Design review of a minibinder against a Chloroflexota hydrolase

The target is a hydrolase from Chloroflexota, or possibly one domain of it.

Target sequence: MNIFFDVDYTILGADGSMRPDTEETFQKLIADGHVVYVWSGVGIRRAEVRRLGLESYVSDIFQKPIEDYEQGLATWGVTTRPDFVIDDHPEIVRNFGGFVCSPYYWRNANDTEMQQIYRVIADVVATGGSEHDAYRSGT

The binder is a helical protein of 73 residues.

Starting sequence: NLTKEEIAQRLEIAELLKEAEYKVAKMKNPELKAIFSEIVEEIKEFYMENPNFSLEEGKIIVKILKLILKLIQ

A model of the two together, with the target as the first chain:
Amino acid sequence: MNIFFDVDYTILGADGSMRPDTEETFQKLIADGHVVYVWSGVGIRRAEVRRLGLESYVSDIFQKPIEDYEQGLATWGVTTRPDFVIDDHPEIVRNFGGFVCSPYYWRNANDTEMQQIYRVIADVVATGGSEHDAYRSGT
Amino acid sequence: NLTKEEIAQRLEIAELLKEAEYKVAKMKNPELKAIFSEIVEEIKEFYMENPNFSLEEGKIIVKILKLILKLIQ
């Protein structure tokens, strides 16, 4: 699957910390044959992706549409349609399908959201869906 | 460490920051968008660089963020 992660409040907290297990999750998704992308409504977050040590795992980095999601792909030059979106904003996840994550605000070593995201993706591959409350099948 | 009141205020500020950033990203006027983006970014930078800010400093930040959200609408 083409898997798209938002940056702010998804992988990166307001304090600049990375959500626990992000690198491990990217590694596992790639090992399972997925393609990992990063996008943000702010713009092309290449400097942040590089600072977090994630650049080698990410196939491309896009600006994210914040409304009119399907048309927004063309508007922002997003050349790959998402199969699974991870975002704290539920409407974009409802549109493409994926996981509505809790917002990650600051360093929290006990945050397990990335582990749950990985499990949901694995369940979608195995069964076509998930019973997890954060899962959305898409429209 | 932080009291329950201080933790609750940190959460309120983080939620207001997230909302403010989202609304700024939707702004149509590029000149106003640039101004508000800069203001919100400075507040976020203060939040990151001053983890021990007082309850009174936090009240000021909340008031500023709420005003920004009102002005953007």
């Amino acid at each position: 699957m083409n898997i798209f992660f938002d940056v702010d409040y998804t992988i990166l907290g307001a304090d600049g910390s990375m959500r626990p297990d992000t690198e491990e999750t990217f590694q596992k998704l790639i090992a399972d044959g997925h393609v990992v992308y990063v996008w943000s409504g702010v713009g092309i977050r290449r400097a942040e992706v590089r600072r977090l040590g994630l650049e080698s795992y990410v196939s491309d980095i896009f600006q994210k549409p914040i409304e009119d999601y399907e048309q927004g792909l063309a508007t922002w030059g997003v050349t790959t349609r998402p199969d699974f979106v991870i975002d704290d904003h539920p409407e974009i996840v409802r549109n493409f399908g994926g996981f509505v994550c809790s917002p990650y605000y600051w360093r929290n070593a006990n945050d397990t959201e990335m582990q749950q995201i990985y499990r949901v993706i694995a369940d979608v591959v195995a069964t076509g869906g998930s019973e997890h409350d954060a899962y959305r099948s898409g429209t | 460490n932080l009291t329950k009141e201080e933790i609750a205020q940190r959460l309120e500020i983080a939620e207001l920051l997230k909302e403010a950033e989202y609304k700024v990203a939707k702004m149509k006027n590029p000149e106003l968008k640039a101004i508000f983006s800069e203001i919100v970014e400075e507040i976020k930078e203060f939040y990151m660089e001053n983890p021990n800010f007082s309850l009174e400093e936090g009240k000021i930040i909340v008031k500023i963020l709420k005003l920004i959200l009102k002005l953007i609408q």

The site consists mostly of target loops. It offers the aromatic rings of Tyr9, His89, Tyr105 and Trp106, the acidic groups of Asp8, Glu67 and Asp88, and a stretch from Gly13 to Gly16. The binder's first helix initially lies along the aromatic residues, while its second meets target Asp8, Ala14 and Asp15. All structures and binding outcomes here are computed predictions, not measurements.

1. Changing Leu11 to Lys and Glu15 to Gln, both in the first helix, is predicted to weaken binding greatly. Originally, binder Leu11 rests against target Tyr105 and Trp106, and Glu15 against Tyr105. The variant cannot be placed reliably on the target. Putting a charge where leucine covers aromatic rings may be costly, but either replacement could be responsible.

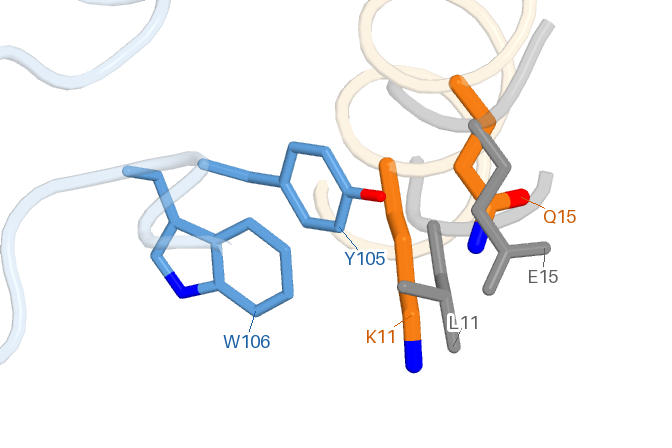
Leu11 to Lys and Glu15 to Gln beside target Tyr105 and Trp106, with old side chains gray, new ones orange and target residues blue. Dashes in these pictures mark polar contacts in a single prediction; some don't hold up in repeat predictions, and the text doesn't count them.

2. With Lys18 to Arg in the first helix and Lys44 to Arg in the second, predicted affinity increases sharply. The salt bridges persist, from position 18 to target Asp88 and from 44 to target Asp8. Arg18 adds hydrogen bonds to the backbone of target Asp88 and, through a backbone group, with Tyr9. Arg44 adds bonds to the backbone of target Gly13 and Ala14. Arginine's broad guanidinium group plausibly suits loops that offer carboxylates and carbonyls together, though the credit cannot be divided. Both replacements enter the running best.

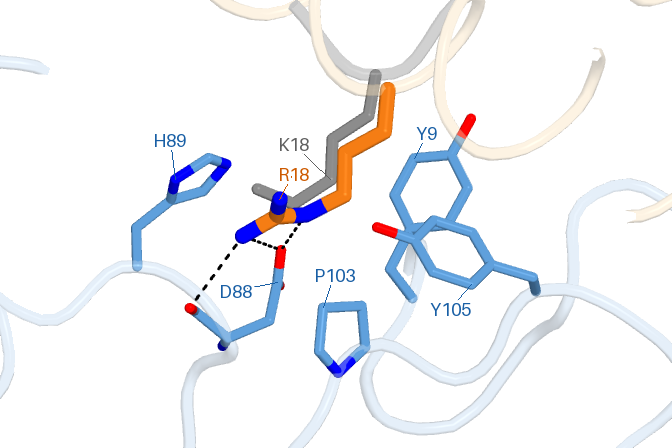
Lys18 to Arg among target Tyr9, Asp88, His89, Pro103 and Tyr105.

3. Replacing Tyr22 with Asn and Arg44 with Asn has a strongly negative predicted effect. In the running best, Tyr22 of the first helix lies against target His89 and hydrogen-bonds to Glu91, while Arg44 pairs with Asp8. No dependable binding arrangement emerges for the variant. Short, neutral asparagine probably cannot do either job.

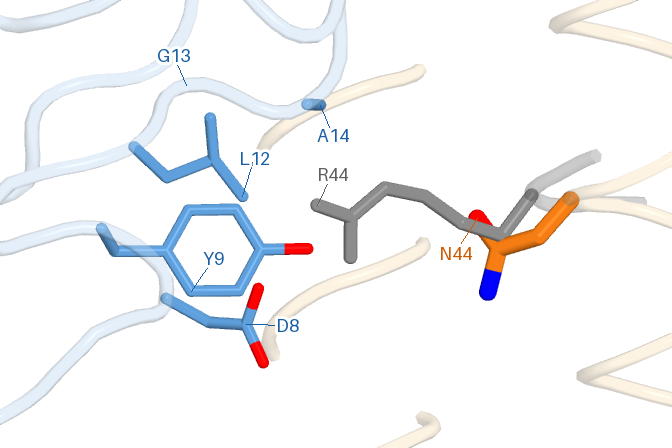
Arg44 to Asn, laid onto the earlier design's pose, near target Asp8, Tyr9, Gly13 and Ala14.

4. The variant with Arg18 to Ala and Glu21 to Lys is predicted to bind far more weakly. Its position on the target is uncertain. Alanine lacks the group that bridges to target Asp88, and lysine cannot accept a hydrogen bond from target Tyr9 as binder Glu21 can. Either loss could matter.

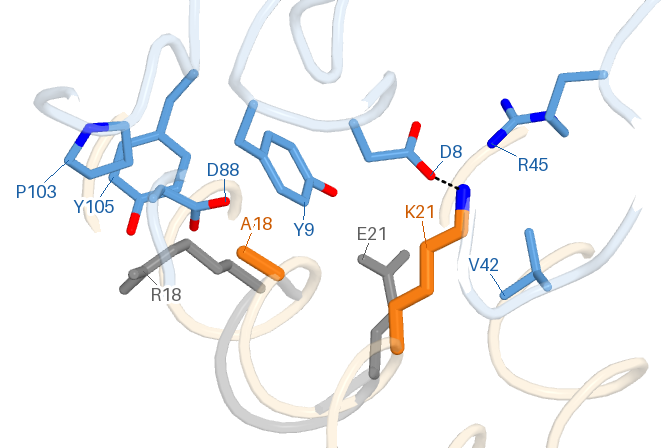
Arg18 to Ala and Glu21 to Lys, with target residues including Tyr9, Arg45, Asp88 and Tyr105.

5. Ile13 to Val is predicted to be harmless, with no real gain. Neither side chain at this first-helix position keeps in contact with the target, which may explain the tolerance, although a few contacts shift elsewhere. The running best keeps Ile13.

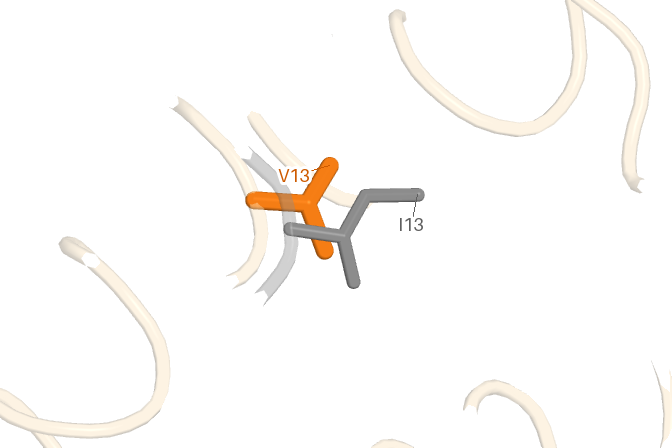
Ile13 to Val, with no target residue close enough to be drawn.

6. When Arg44 alone goes to Met, predicted affinity decreases steeply. Methionine still leans on target Ala14, but the salt bridge to Asp8 and the hydrogen bonds to the Gly13 and Ala14 backbone disappear. A long side chain is evidently not enough; the charged, hydrogen-bonding tip appears to be what counts.

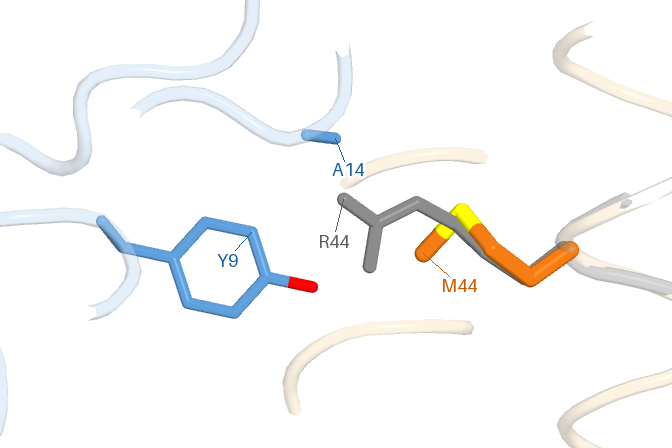
Arg44 to Met near target Tyr9 and Ala14, with the old binder laid onto the new pose.

7. Binder Ala14 to Gly is predicted to strengthen binding. The alanine, in the first helix, sits against target Tyr105, whereas glycine only grazes that ring and target Tyr9 and Ala14. Meanwhile binder Leu11 gains contact with Tyr105, and Pro51 with Trp106. Glycine usually destabilizes a helix, but removing the methyl group may let the surrounding residues settle better against the target. Gly14 joins both arginines in the running best.

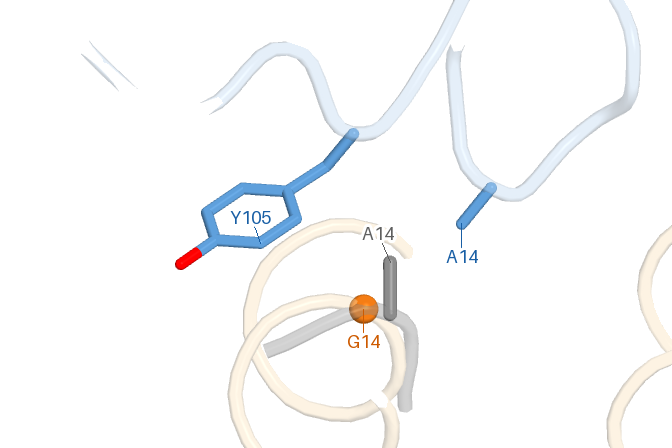
Binder Ala14 to Gly beside target Ala14 and Tyr105.

8. Changing Gly14 to Glu is predicted to be very harmful. Glycine sits close to target Tyr9, Ala14 and Tyr105, and with glutamate the binder finds no convincing placement. A likely reason is that a larger, charged side chain is hard to accommodate in this narrow space.

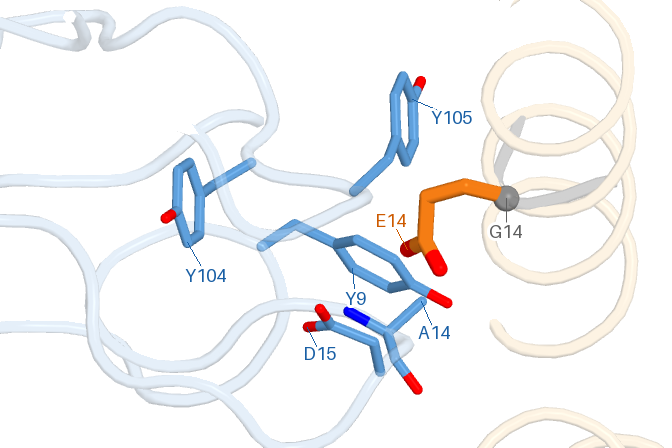
Gly14 to Glu, laid onto the earlier design's pose, near target Tyr9, Ala14, Asp15 and Tyr105.

9. For Arg44 to Gln, the predicted effect is negative. Glutamine merely brushes target Tyr9 and Ala14, giving up the salt bridge to Asp8 and the backbone hydrogen bond to Ala14. Together with the methionine result, this suggests that neither a polar nor a hydrophobic neutral residue substitutes for the positive charge.

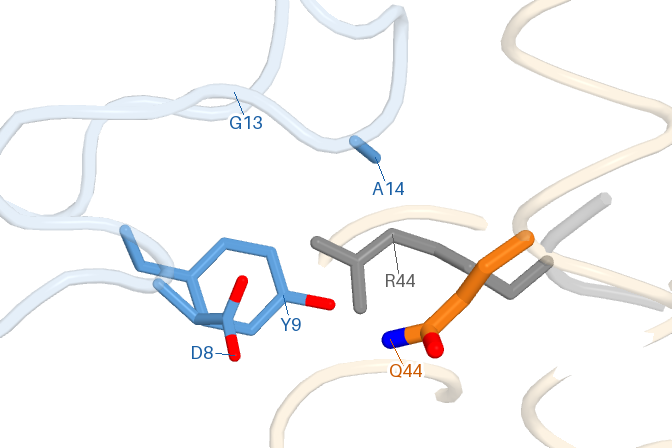
Arg44 to Gln near target Asp8, Tyr9, Gly13 and Ala14.

10. Glu15 to Asp is predicted to weaken binding severely. Aspartate stays against target Tyr105 and even adds a hydrogen bond to it. However, binder Leu11 leaves that ring, and backbone hydrogen bonds between binder Arg18 and target Tyr9 and between binder Lys26 and target Ile66 are lost. The shorter side chain, which also suits helices less well, may form its new bond at the expense of the wider fit.

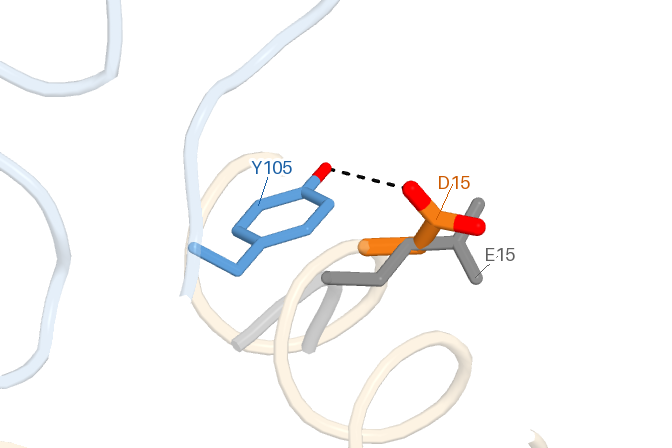
Glu15 to Asp beside target Tyr105.

11. With Glu15 to Val, predicted affinity is essentially unchanged. Valine lies against target Tyr105 as glutamate does, and the other contacts hold. The position therefore seems to need some nonpolar surface for the ring more than a negative charge. The running best retains Glu15.

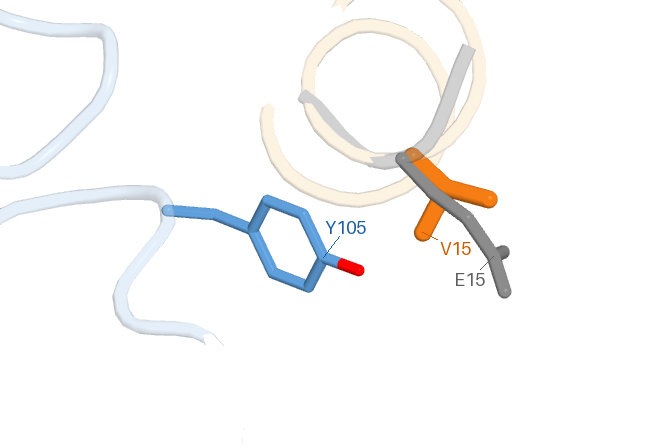
Glu15 to Val beside target Tyr105.

12. Combining Leu2 to Phe with Glu21 to Phe brings a large decrease in predicted affinity. Near the binder's N-terminus, Phe2 preserves the contact with target Trp106. Phe21 hardly reaches target Tyr9 and cannot make glutamate's hydrogen bond to it. The salt bridge from binder Arg44 to Asp8 also goes. These losses point toward position 21, but the replacements are not tested separately.

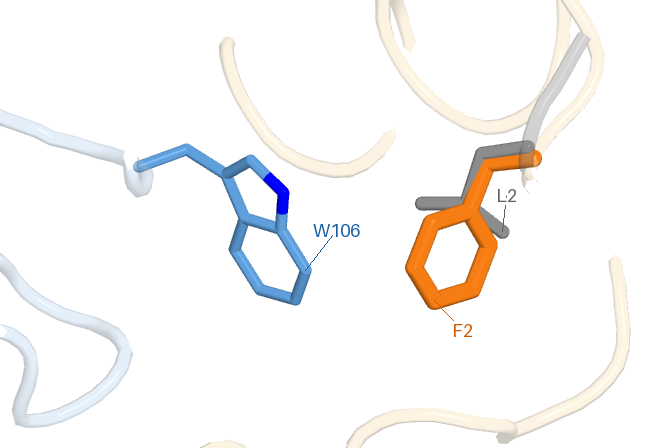
Leu2 to Phe beside target Trp106.

13. Glu6 to Gln together with Met48 to Val is predicted to be harmful. Position 6 stays clear of the target with either residue. In the second helix, Met48 spans target Asp15 and Gly16, while valine reaches only Asp15, and binder Pro51 parts from Trp106. The shorter, branched side chain may cover this loop less well.

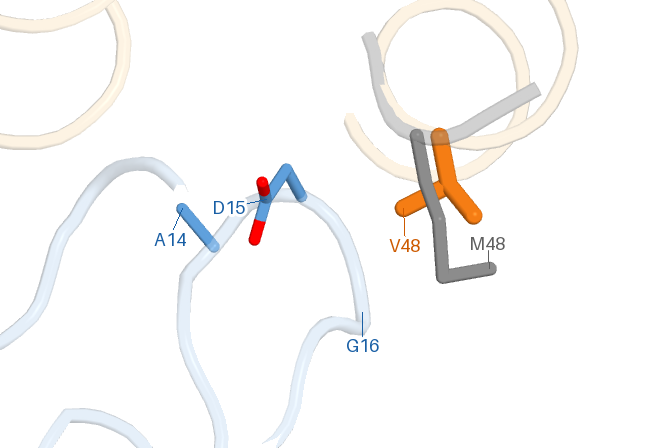
Met48 to Val near target Ala14, Asp15 and Gly16.

14. The pairing of Ile13 to Val with Met48 to Val is also predicted to bind more weakly. Val13 now touches target Trp106, but Val48 again misses Gly16, and binder Arg44 comes close to the like charge of target Arg45. Since Val13 makes little difference alone in an earlier background, and Val48 is common to this variant and the last, Val48 is the likelier cause.

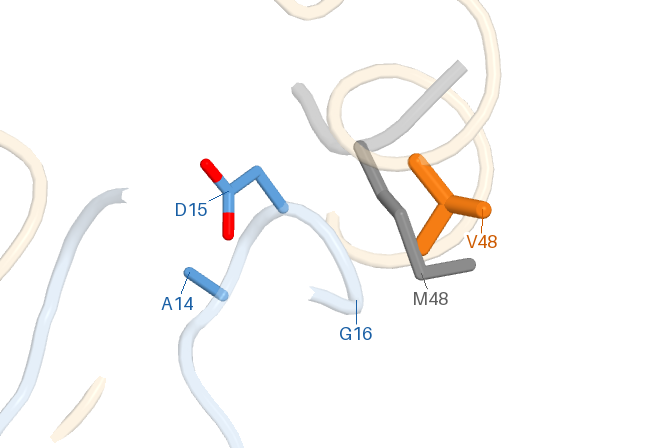
Met48 to Val shown with target Ala14, Asp15 and Gly16.

15. Predicted affinity decreases greatly with Leu11 to Lys and Arg18 to Trp. Lysine scarcely meets target Tyr105, which leucine covers. Tryptophan keeps the contacts with target Tyr9, Pro103 and Tyr105 and hydrogen-bonds to Asp88 and His89, but forms no salt bridge. Its many contacts apparently do not offset the lost charge pairing, the lost leucine, or both.

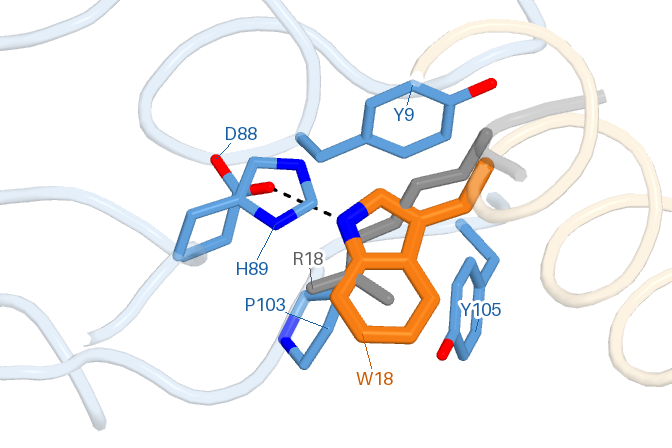
Arg18 to Trp among target Tyr9, Asp88, His89, Pro103 and Tyr105.

16. Gly14 to Leu with Tyr47 to Trp is predicted to weaken binding. Leu14 gains contact with target Tyr105 and Trp106. In the second helix, however, Trp47 makes no lasting contact where tyrosine touches target Ala14, Asp15 and Trp106. Added bulk at either position may displace the binder, which would fit the backbone hydrogen bonds lost at binder Arg18 and Lys26.

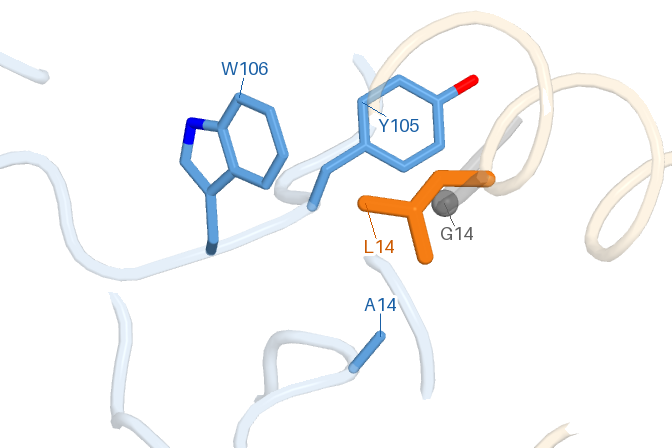
Gly14 to Leu near target Ala14, Tyr105 and Trp106.

17. The predicted effect of Glu15 to Lys with Tyr47 to Met is negative. Lys15 still lies against target Tyr105, and Met47 keeps target Ala14 and Trp106 but not Asp15. Binder Leu2, Leu11 and Met48 each lose contact with part of the site, although Phe53 gains Trp106. The interface seems to shift unfavorably, and the contacts do not show which replacement drives this.

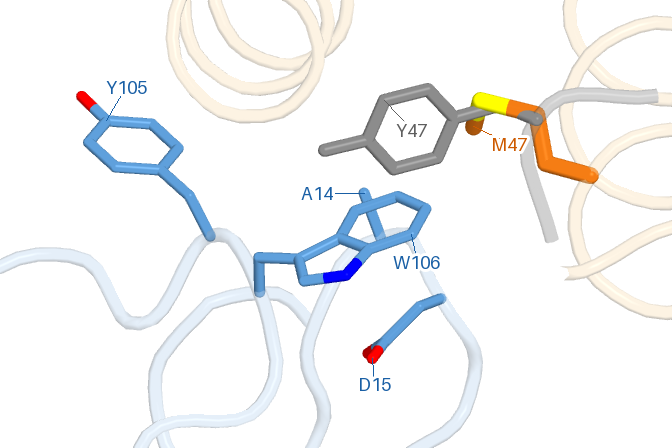
Tyr47 to Met near target Ala14, Asp15, Tyr105 and Trp106.

The best design overall is variant 7, carrying Lys18 to Arg, Lys44 to Arg and Ala14 to Gly. It is predicted to bind far more tightly than the starting design, and its interface is modelled with confidence.

Final sequence: NLTKEEIAQRLEIGELLREAEYKVAKMKNPELKAIFSEIVEEIREFYMENPNFSLEEGKIIVKILKLILKLIQ

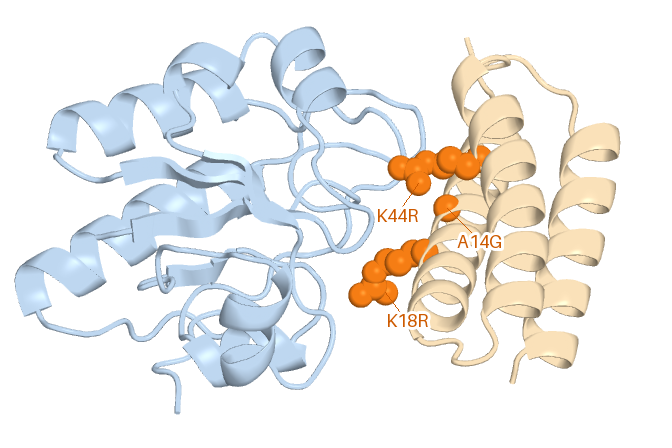
The final complex, with the target pale blue, the binder pale orange and the side chains that differ from the start as orange spheres.

For this target, the predictions favor arginine at binder positions 18 and 44, each pairing with a target aspartate (Asp88 and Asp8, respectively) and hydrogen-bonding to nearby backbone. The evidence is clearest at 44, where neutral replacements fare poorly on their own. They also favor glycine at binder position 14, close to target Tyr105, and argue against glutamate there. Position 15 accepts glutamate or valine, but aspartate is best avoided despite its extra hydrogen bond.

The remaining preferences are less certain because they rest on combined replacements. They favor hydrophobic Leu11 against target Tyr105, a hydrogen-bond acceptor such as Glu21 for target Tyr9, and Tyr22 against target His89. In the second helix they favor Tyr47 and the long Met48 across the target loop from Ala14 to Gly16. Binder Leu2, Arg10 and Pro51 help cover target Trp106, and Lys26 bonds to the backbone of target Ile66. The predictions discourage lysine at position 11, valine at 48, and larger side chains that gain local contacts while the surrounding salt bridges and backbone hydrogen bonds are lost.